Mutating a nanobody against a DUF2553 family protein

The target was a DUF2553 family protein from Bacillaceae, possibly a single domain of it, with the sequence: MSMIHIMNVTDKVIAKVRDDYVELYLQKERIGTVKFLEEGKVYDMIEGYEYEDNQILKLIDCAQEPIQYVEDCDLGWC

The starting binder was a nanobody (VHH) of 114 residues: QVQLVESGGGLVQAEGSLRLSCLVSGDVDYLALAGWYRQAPGKQREFVARILNDDTTRYADSVRGRFTISKDNSKKTLYLQMGSLQPEDTAVYYCRLVLRRKYWGQGTQVTVSS

Backbone model:
Amino acid sequence: MSMIHIMNVTDKVIAKVRDDYVELYLQKERIGTVKFLEEGKVYDMIEGYEYEDNQILKLIDCAQEPIQYVEDCDLGWC
Amino acid sequence: QVQLVESGGGLVQAEGSLRLSCLVSGDVDYLALAGWYRQAPGKQREFVARILNDDTTRYADSVRGRFTISKDNSKKTLYLQMGSLQPEDTAVYYCRLVLRRKYWGQGTQVTVSS
């Protein structure tokens, strides 16, 4: 059985503003985009990340295999 | 594959109550990040409430104190207890589940009359 841990990473995300959209980065990895359409903002997050109510959440599936520390596993999980 | 089916919507008078249910079917062992969103006519879909696997919750300011989100992992069901309903709560309510992929239900209409 896999267990998913959810971490709020909002304060560690870097935004890069482009002409008509925003790119979101965590530790130099692009984790999503924000597009400004006529109907409003559209958040497109890569797998493992979710935007919700002004928060960016990282979903970590750490129960499926032994948890090991790796540099790419931000915030010390996985 | 995972499917979400909402139920419990309908017409209710102001100050009334409704309980929405969202049944999750498919290969799902538990509800990791689950929530409710709503969309009123002419508005963008907005966040209502979410619950995490550890049962911590978050509510939009407009519903805090009136709505309660809960879940039952054994039944794979997400609930939204809505109290003190007002006409501005009229919307289509959607459940959302986020695991490795993101899933939406089809929506259930809630109409609050004055």

The site combined a hydrophobic strand surface, formed by target I4, I6 and L59, with acidic target residues E50, E52 and D53. The nanobody met the former with Y30, A32, L33, L52, V98 and L99, and the latter with salt bridges from R50, R58, R96 and K102. Numbering is sequential along each chain and follows no antibody scheme. Nothing was tested at the bench, and every structure and effect on binding is a model's prediction.

According to the prediction, the first design, L33Y with R58L written as L33->Y and R58->L, bound worse than the starting nanobody, which remained the current lead. In CDR1, L33 had rested against target I6. In CDR2, R58 had formed a salt bridge and a backbone hydrogen bond with target D53, neither of which a leucine side chain can supply. The variant could not be placed reliably, and either mutation could have been responsible.

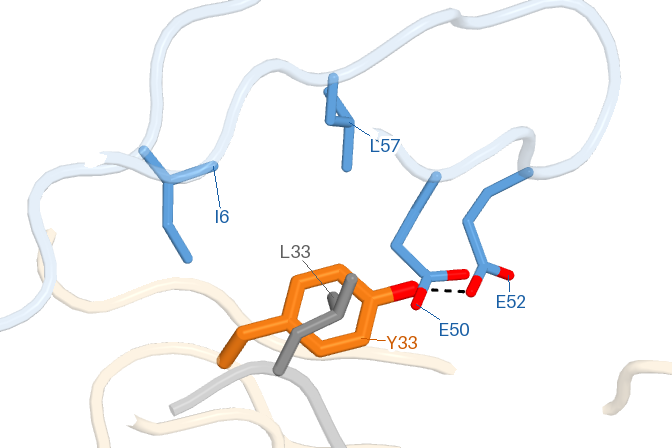
L33->Y near target I6, E50, E52 and L57, with the old side chain in gray, the new one in orange and target residues in blue. These views use one predicted model apiece and draw its polar contacts as dashes; the description keeps to bonds found in a majority of the models.

The next mutation was R100->Y in CDR3, and the predicted outcome was a decline in binding. R100 had only grazed target E47, and the tyrosine variant had no dependable pose. So marginal a contact explains little, although a positive charge may be useful near this acidic surface.

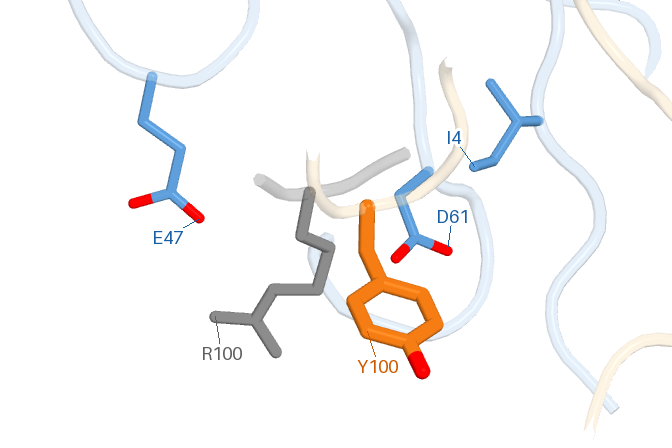
R100->Y with target I4, E47 and D61.

Y30->I in CDR1 rendered the binder less potent in the model. The tyrosine had lain against target M3 and I4 and hydrogen-bonded to the I4 backbone. The variant's placement was uncertain, but isoleucine has no polar side-chain group, suggesting that hydrophobic contact alone was insufficient here.

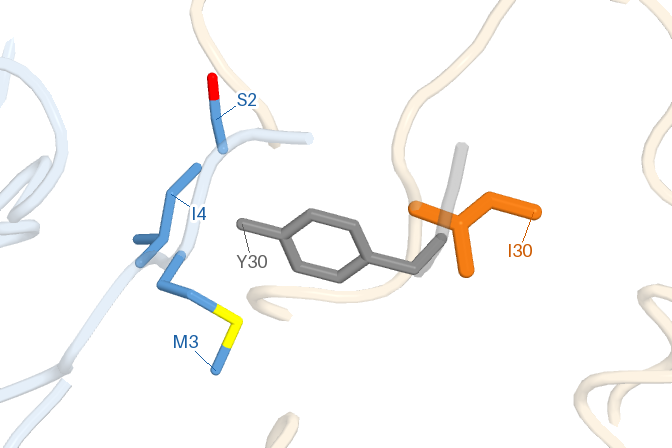
Y30->I with target S2, M3 and I4.

For T56->S in CDR2, the computed binding outcome was a gain over the current lead. Neither threonine nor serine, which is a methyl group smaller, touched the target consistently, so the contacts do not explain the result. This design became the current lead.

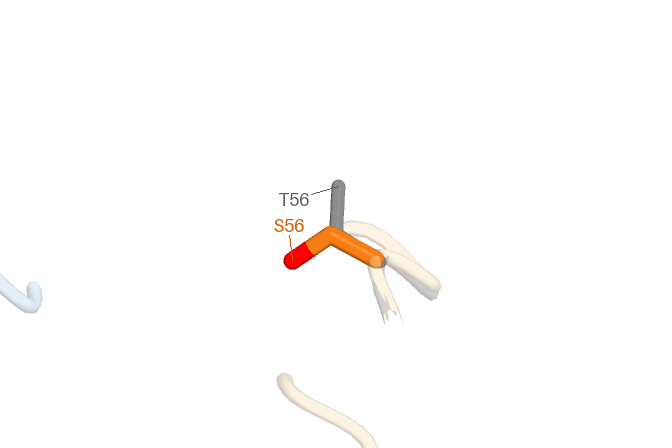
T56->S, with no target residue close enough to be drawn.

With Y30->K and R58->K together, predicted affinity was sharply lowered. The design left no trustworthy pose and altered both the contact with the target I4 backbone and the grip on target D53. Lysine retains arginine's charge but lacks its broad, hydrogen-bonding guanidinium group. That may have mattered, although the effect of the lysine at position 30 cannot be separated from it.

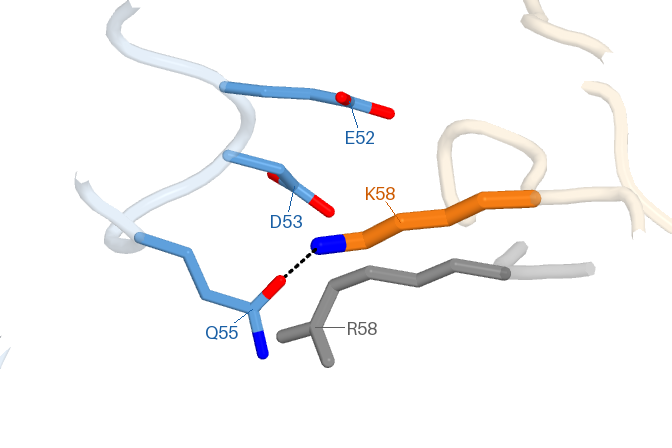
R58->K with target E52, D53 and Q55.

The variant carrying R58->L and R100->D was predicted to bind far worse than the current lead. In that lead, R100 formed a salt bridge with target D61, while R58 still paired with target D53. Leucine removed one positive charge and aspartate reversed the other, plausibly introducing repulsion. The model found no convincing arrangement for the complex.

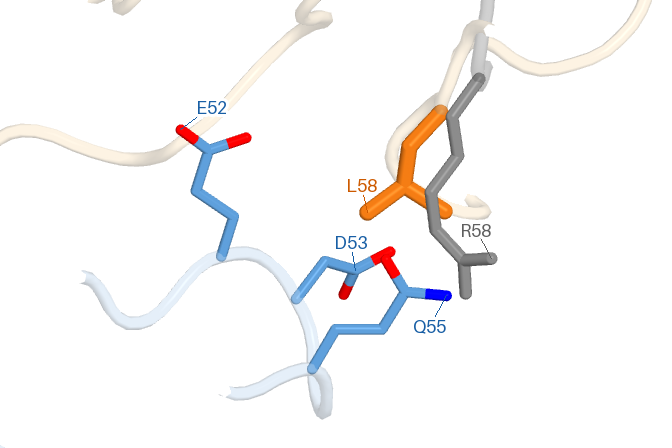
R58->L with target E52, D53 and Q55.

Both R100->K and K102->W were then introduced into CDR3, and predicted binding declined steeply. Besides the bridge from R100 to target D61, the lead had K102 pairing with target E50 and hydrogen-bonding to the backbone of target Y49. No reliable pose emerged. Putting a bulky, neutral tryptophan in this polar setting seems the harsher change, but it was not tested alone.

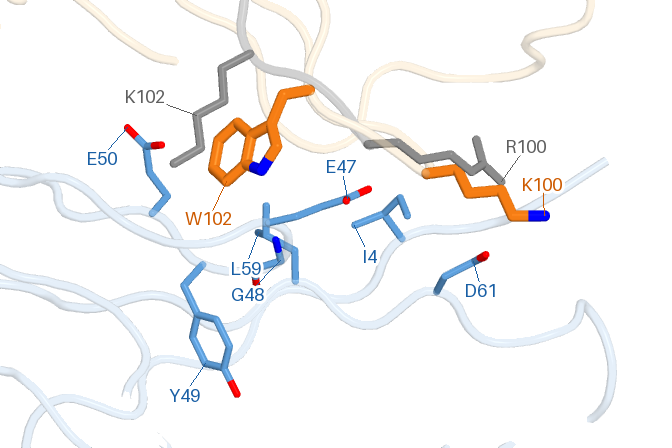
K102->W and R100->K with target residues including Y49, E50 and D61.

L33->F with N53->P made the binder much less potent in the prediction. In the current lead, L33 lay against target E50 and L57, and N53 of CDR2 hydrogen-bonded to the target I4 backbone. Phenylalanine might have crowded the interface, while proline donates no hydrogen bond and restricts the loop. Without a dependable pose, both explanations remained conjectures.

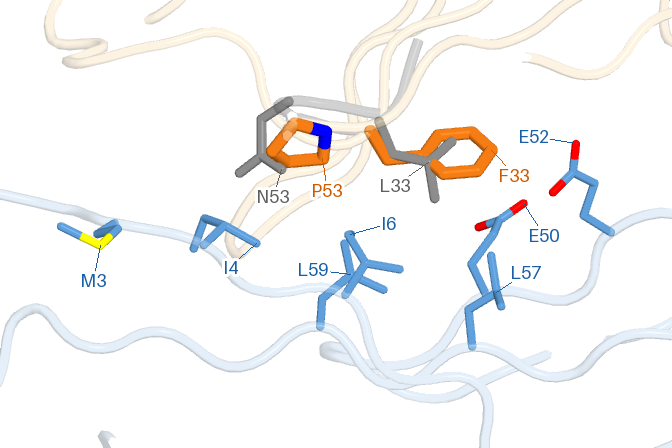
L33->F and N53->P with target residues including I4, E50 and L57.

Against the current lead, the predicted outcome for Y30->Q was a gain. Glutamine gave up the packing on target M3, kept the packing and backbone hydrogen bond at target I4, and added a hydrogen bond to the backbone of target S2. Elsewhere, L33 reached target L59, R100 met target I4, and K102 bonded to the target M45 backbone. Set beside the isoleucine result, this suggests that position 30 benefits from a neutral side chain able to hydrogen-bond to exposed backbone. The design became the current lead.

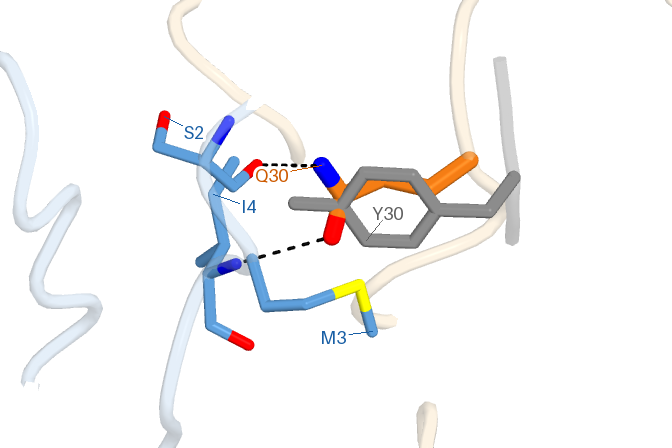
Y30->Q with target S2, M3 and I4.

When V98->I and L99->H were combined in CDR3, modelled affinity was greatly lowered. I98 still touched target E50 but no longer target L59, while H99 stayed against target I4. Q30 lost its hold on target I4, and L33 left target E50 and gained target I6. New hydrogen bonds from framework Y37 and Q44, to target E52 and the E39 backbone respectively, did not compensate. The pair appears to have shifted the binder on the hydrophobic surface.

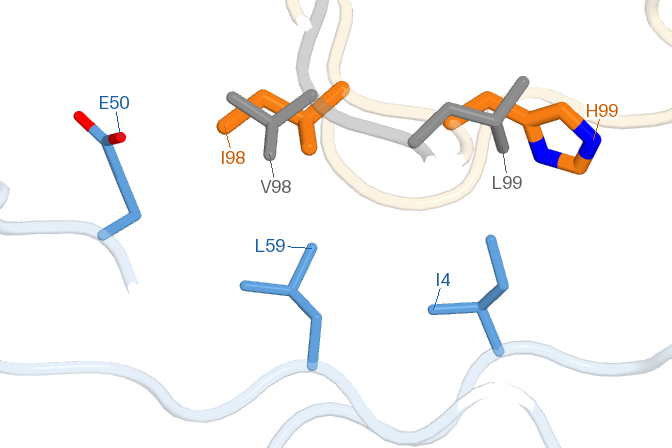
V98->I and L99->H with target I4, E50 and L59.

According to the prediction, the R96->K variant bound worse than the current lead. This CDR3 position kept its salt bridge to target E50. However, Q30 lost its hydrogen bond to target I4, R100 moved from target I4 to Q64, and K102 lost its bond to the target M45 backbone while gaining packing on E50. Arginine's reach and shape may therefore help seat the binder in a way that charge alone does not.

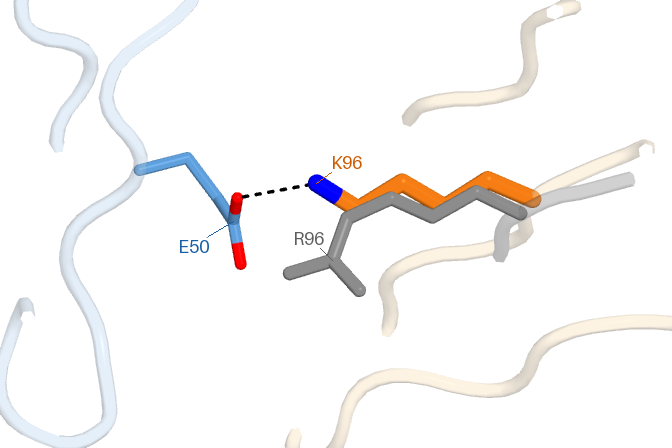
R96->K with target E50.

The following design paired R96->E with L99->S, and the computed outcome was a large decline in binding. Glutamate put a negative charge where R96 had bridged to target E50, and serine removed most of the side chain that had covered target I4. Repulsion and lost packing were both plausible causes, but the complex could not be modelled with confidence.

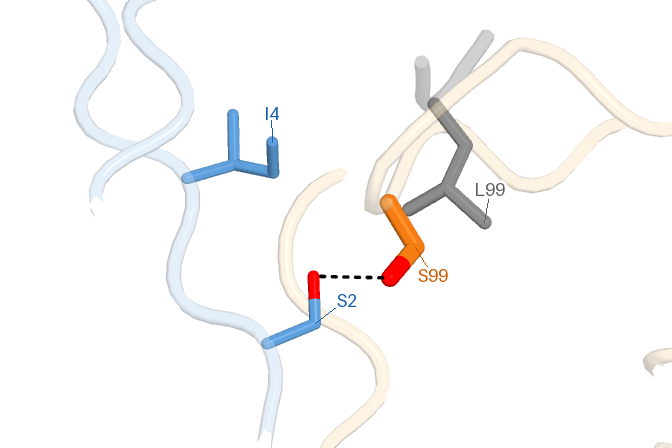
L99->S with target S2 and I4.

A32->V with N53->F rendered the binder far less potent in the model. A32 of CDR1 had sat against target I4, and N53 had touched target M3 while hydrogen-bonding to the I4 backbone. The variant had no reliable pose of its own. Both replacements add bulk, and phenylalanine lacks the amide, so crowding or a lost hydrogen bond could account for the result.

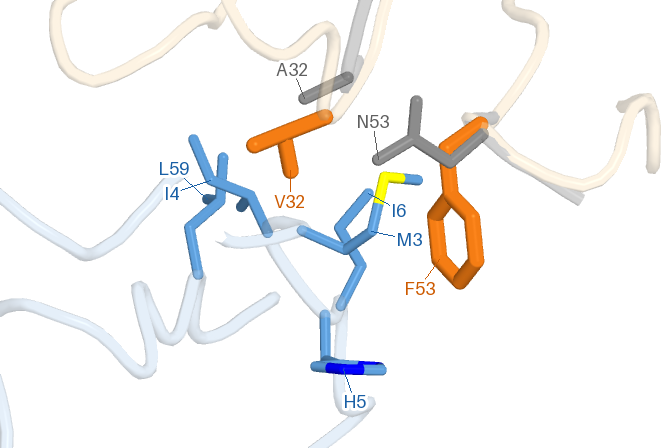
A32->V and N53->F, laid onto the earlier design's pose, with target residues including M3, I4 and I6.

For Y59->M in CDR2 with K102->R in CDR3, the predicted binding outcome was a gain. Binder position 59 only brushed target D53 before and after. R102 kept the salt bridge to target E50 and the backbone hydrogen bonds to target M45 and Y49, adding one to I46 and packing against E50. R58 also packed against target D53. A guanidinium group is well suited to engaging several backbone carbonyls, which makes arginine the likelier contributor, though neither mutation was isolated. Both were carried forward in the current lead.

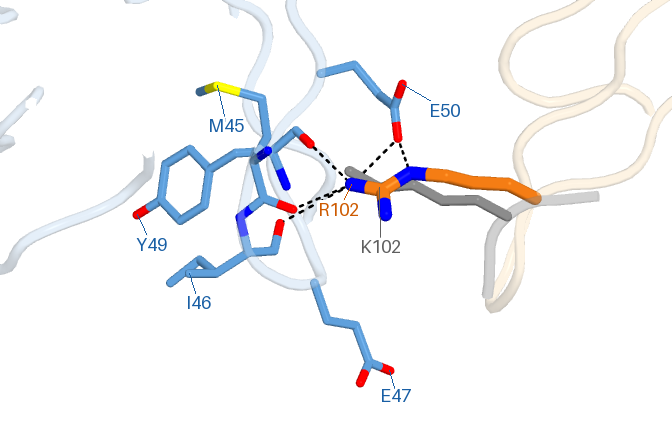
K102->R with target M45, I46, E47, Y49 and E50.

With D29->N in CDR1, predicted affinity was neither appreciably raised nor lowered. Aspartate had leaned on target M1, whereas asparagine only skimmed target S2. Neither the charge nor this peripheral contact seemed to matter much, and the mutation was not retained.

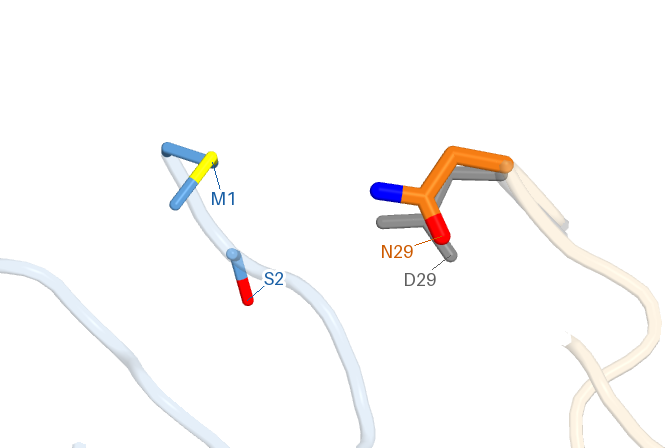
D29->N with target M1 and S2.

The R50->V variant was predicted to bind far worse than the current lead. From CDR2, R50 had packed against target E52, formed a salt bridge with it and hydrogen-bonded to target Q55. A short, nonpolar valine can make neither polar interaction, and no credible pose was found. As this was a single mutation, it was strong evidence that the model depended on this arginine.

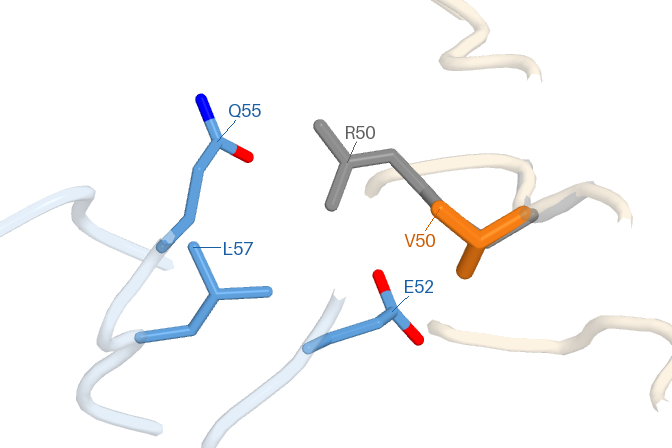
R50->V, laid onto the earlier design's pose, with target E52, Q55 and L57.

The mutation V98->H brought essentially no change in predicted binding. Histidine preserved the packing on target E50 and L59 and added a hydrogen bond to E50, but R58 and R102 lost their packing on target D53 and E50, respectively. These effects may have offset each other, and valine was kept.

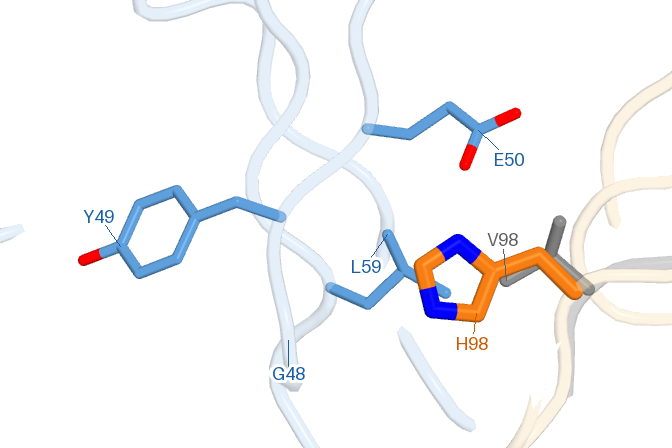
V98->H with target G48, Y49, E50 and L59.

The best design overall carried Y30->Q, T56->S, Y59->M and K102->R. It was predicted to bind far better than the starting nanobody, with moderate confidence in the modelled interface. Its sequence was: QVQLVESGGGLVQAEGSLRLSCLVSGDVDQLALAGWYRQAPGKQREFVARILNDDSTRMADSVRGRFTISKDNSKKTLYLQMGSLQPEDTAVYYCRLVLRRRYWGQGTQVTVSS

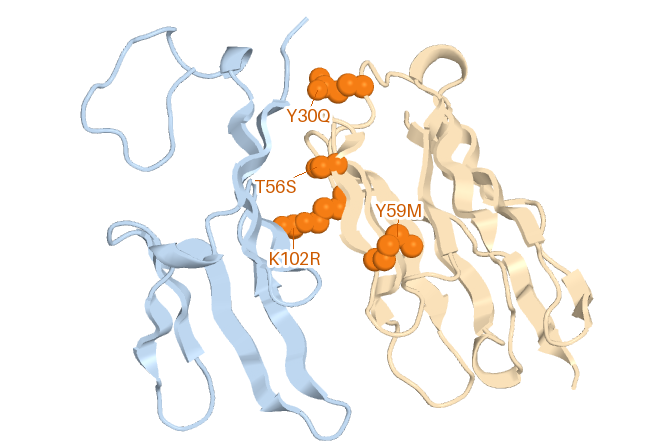
The final complex, with the target in pale blue, the binder in pale orange and the side chains that differ from the start as orange spheres.

For this target, the predictions favored arginines facing the acidic residues: binder R50 at target E52, R58 at D53, R96 at E50, R100 at D61, and R102 at E50 and the nearby backbone. Single mutations supported positions 50, 96 and 100, whereas the evidence for 58 and 102 came from pairs. At the target's N-terminal strand, they favored neutral hydrogen-bonding side chains, namely glutamine at binder position 30 and, less certainly, asparagine at 53. Binder A32, L33, V98 and L99 provided compact packing over target I4, L57 and L59, although position 98 also accepted histidine and the peripheral position 29 accepted asparagine. Serine was preferred at binder position 56 for reasons the contacts left unclear.

The predictions argued against removing or reversing the binder's positive charges at the interface, and against assuming that lysine can stand in for arginine. They also disfavored isoleucine at position 30 and, on the evidence of paired mutations only, added bulk at positions 32, 33 and 53 or a polar replacement for L99.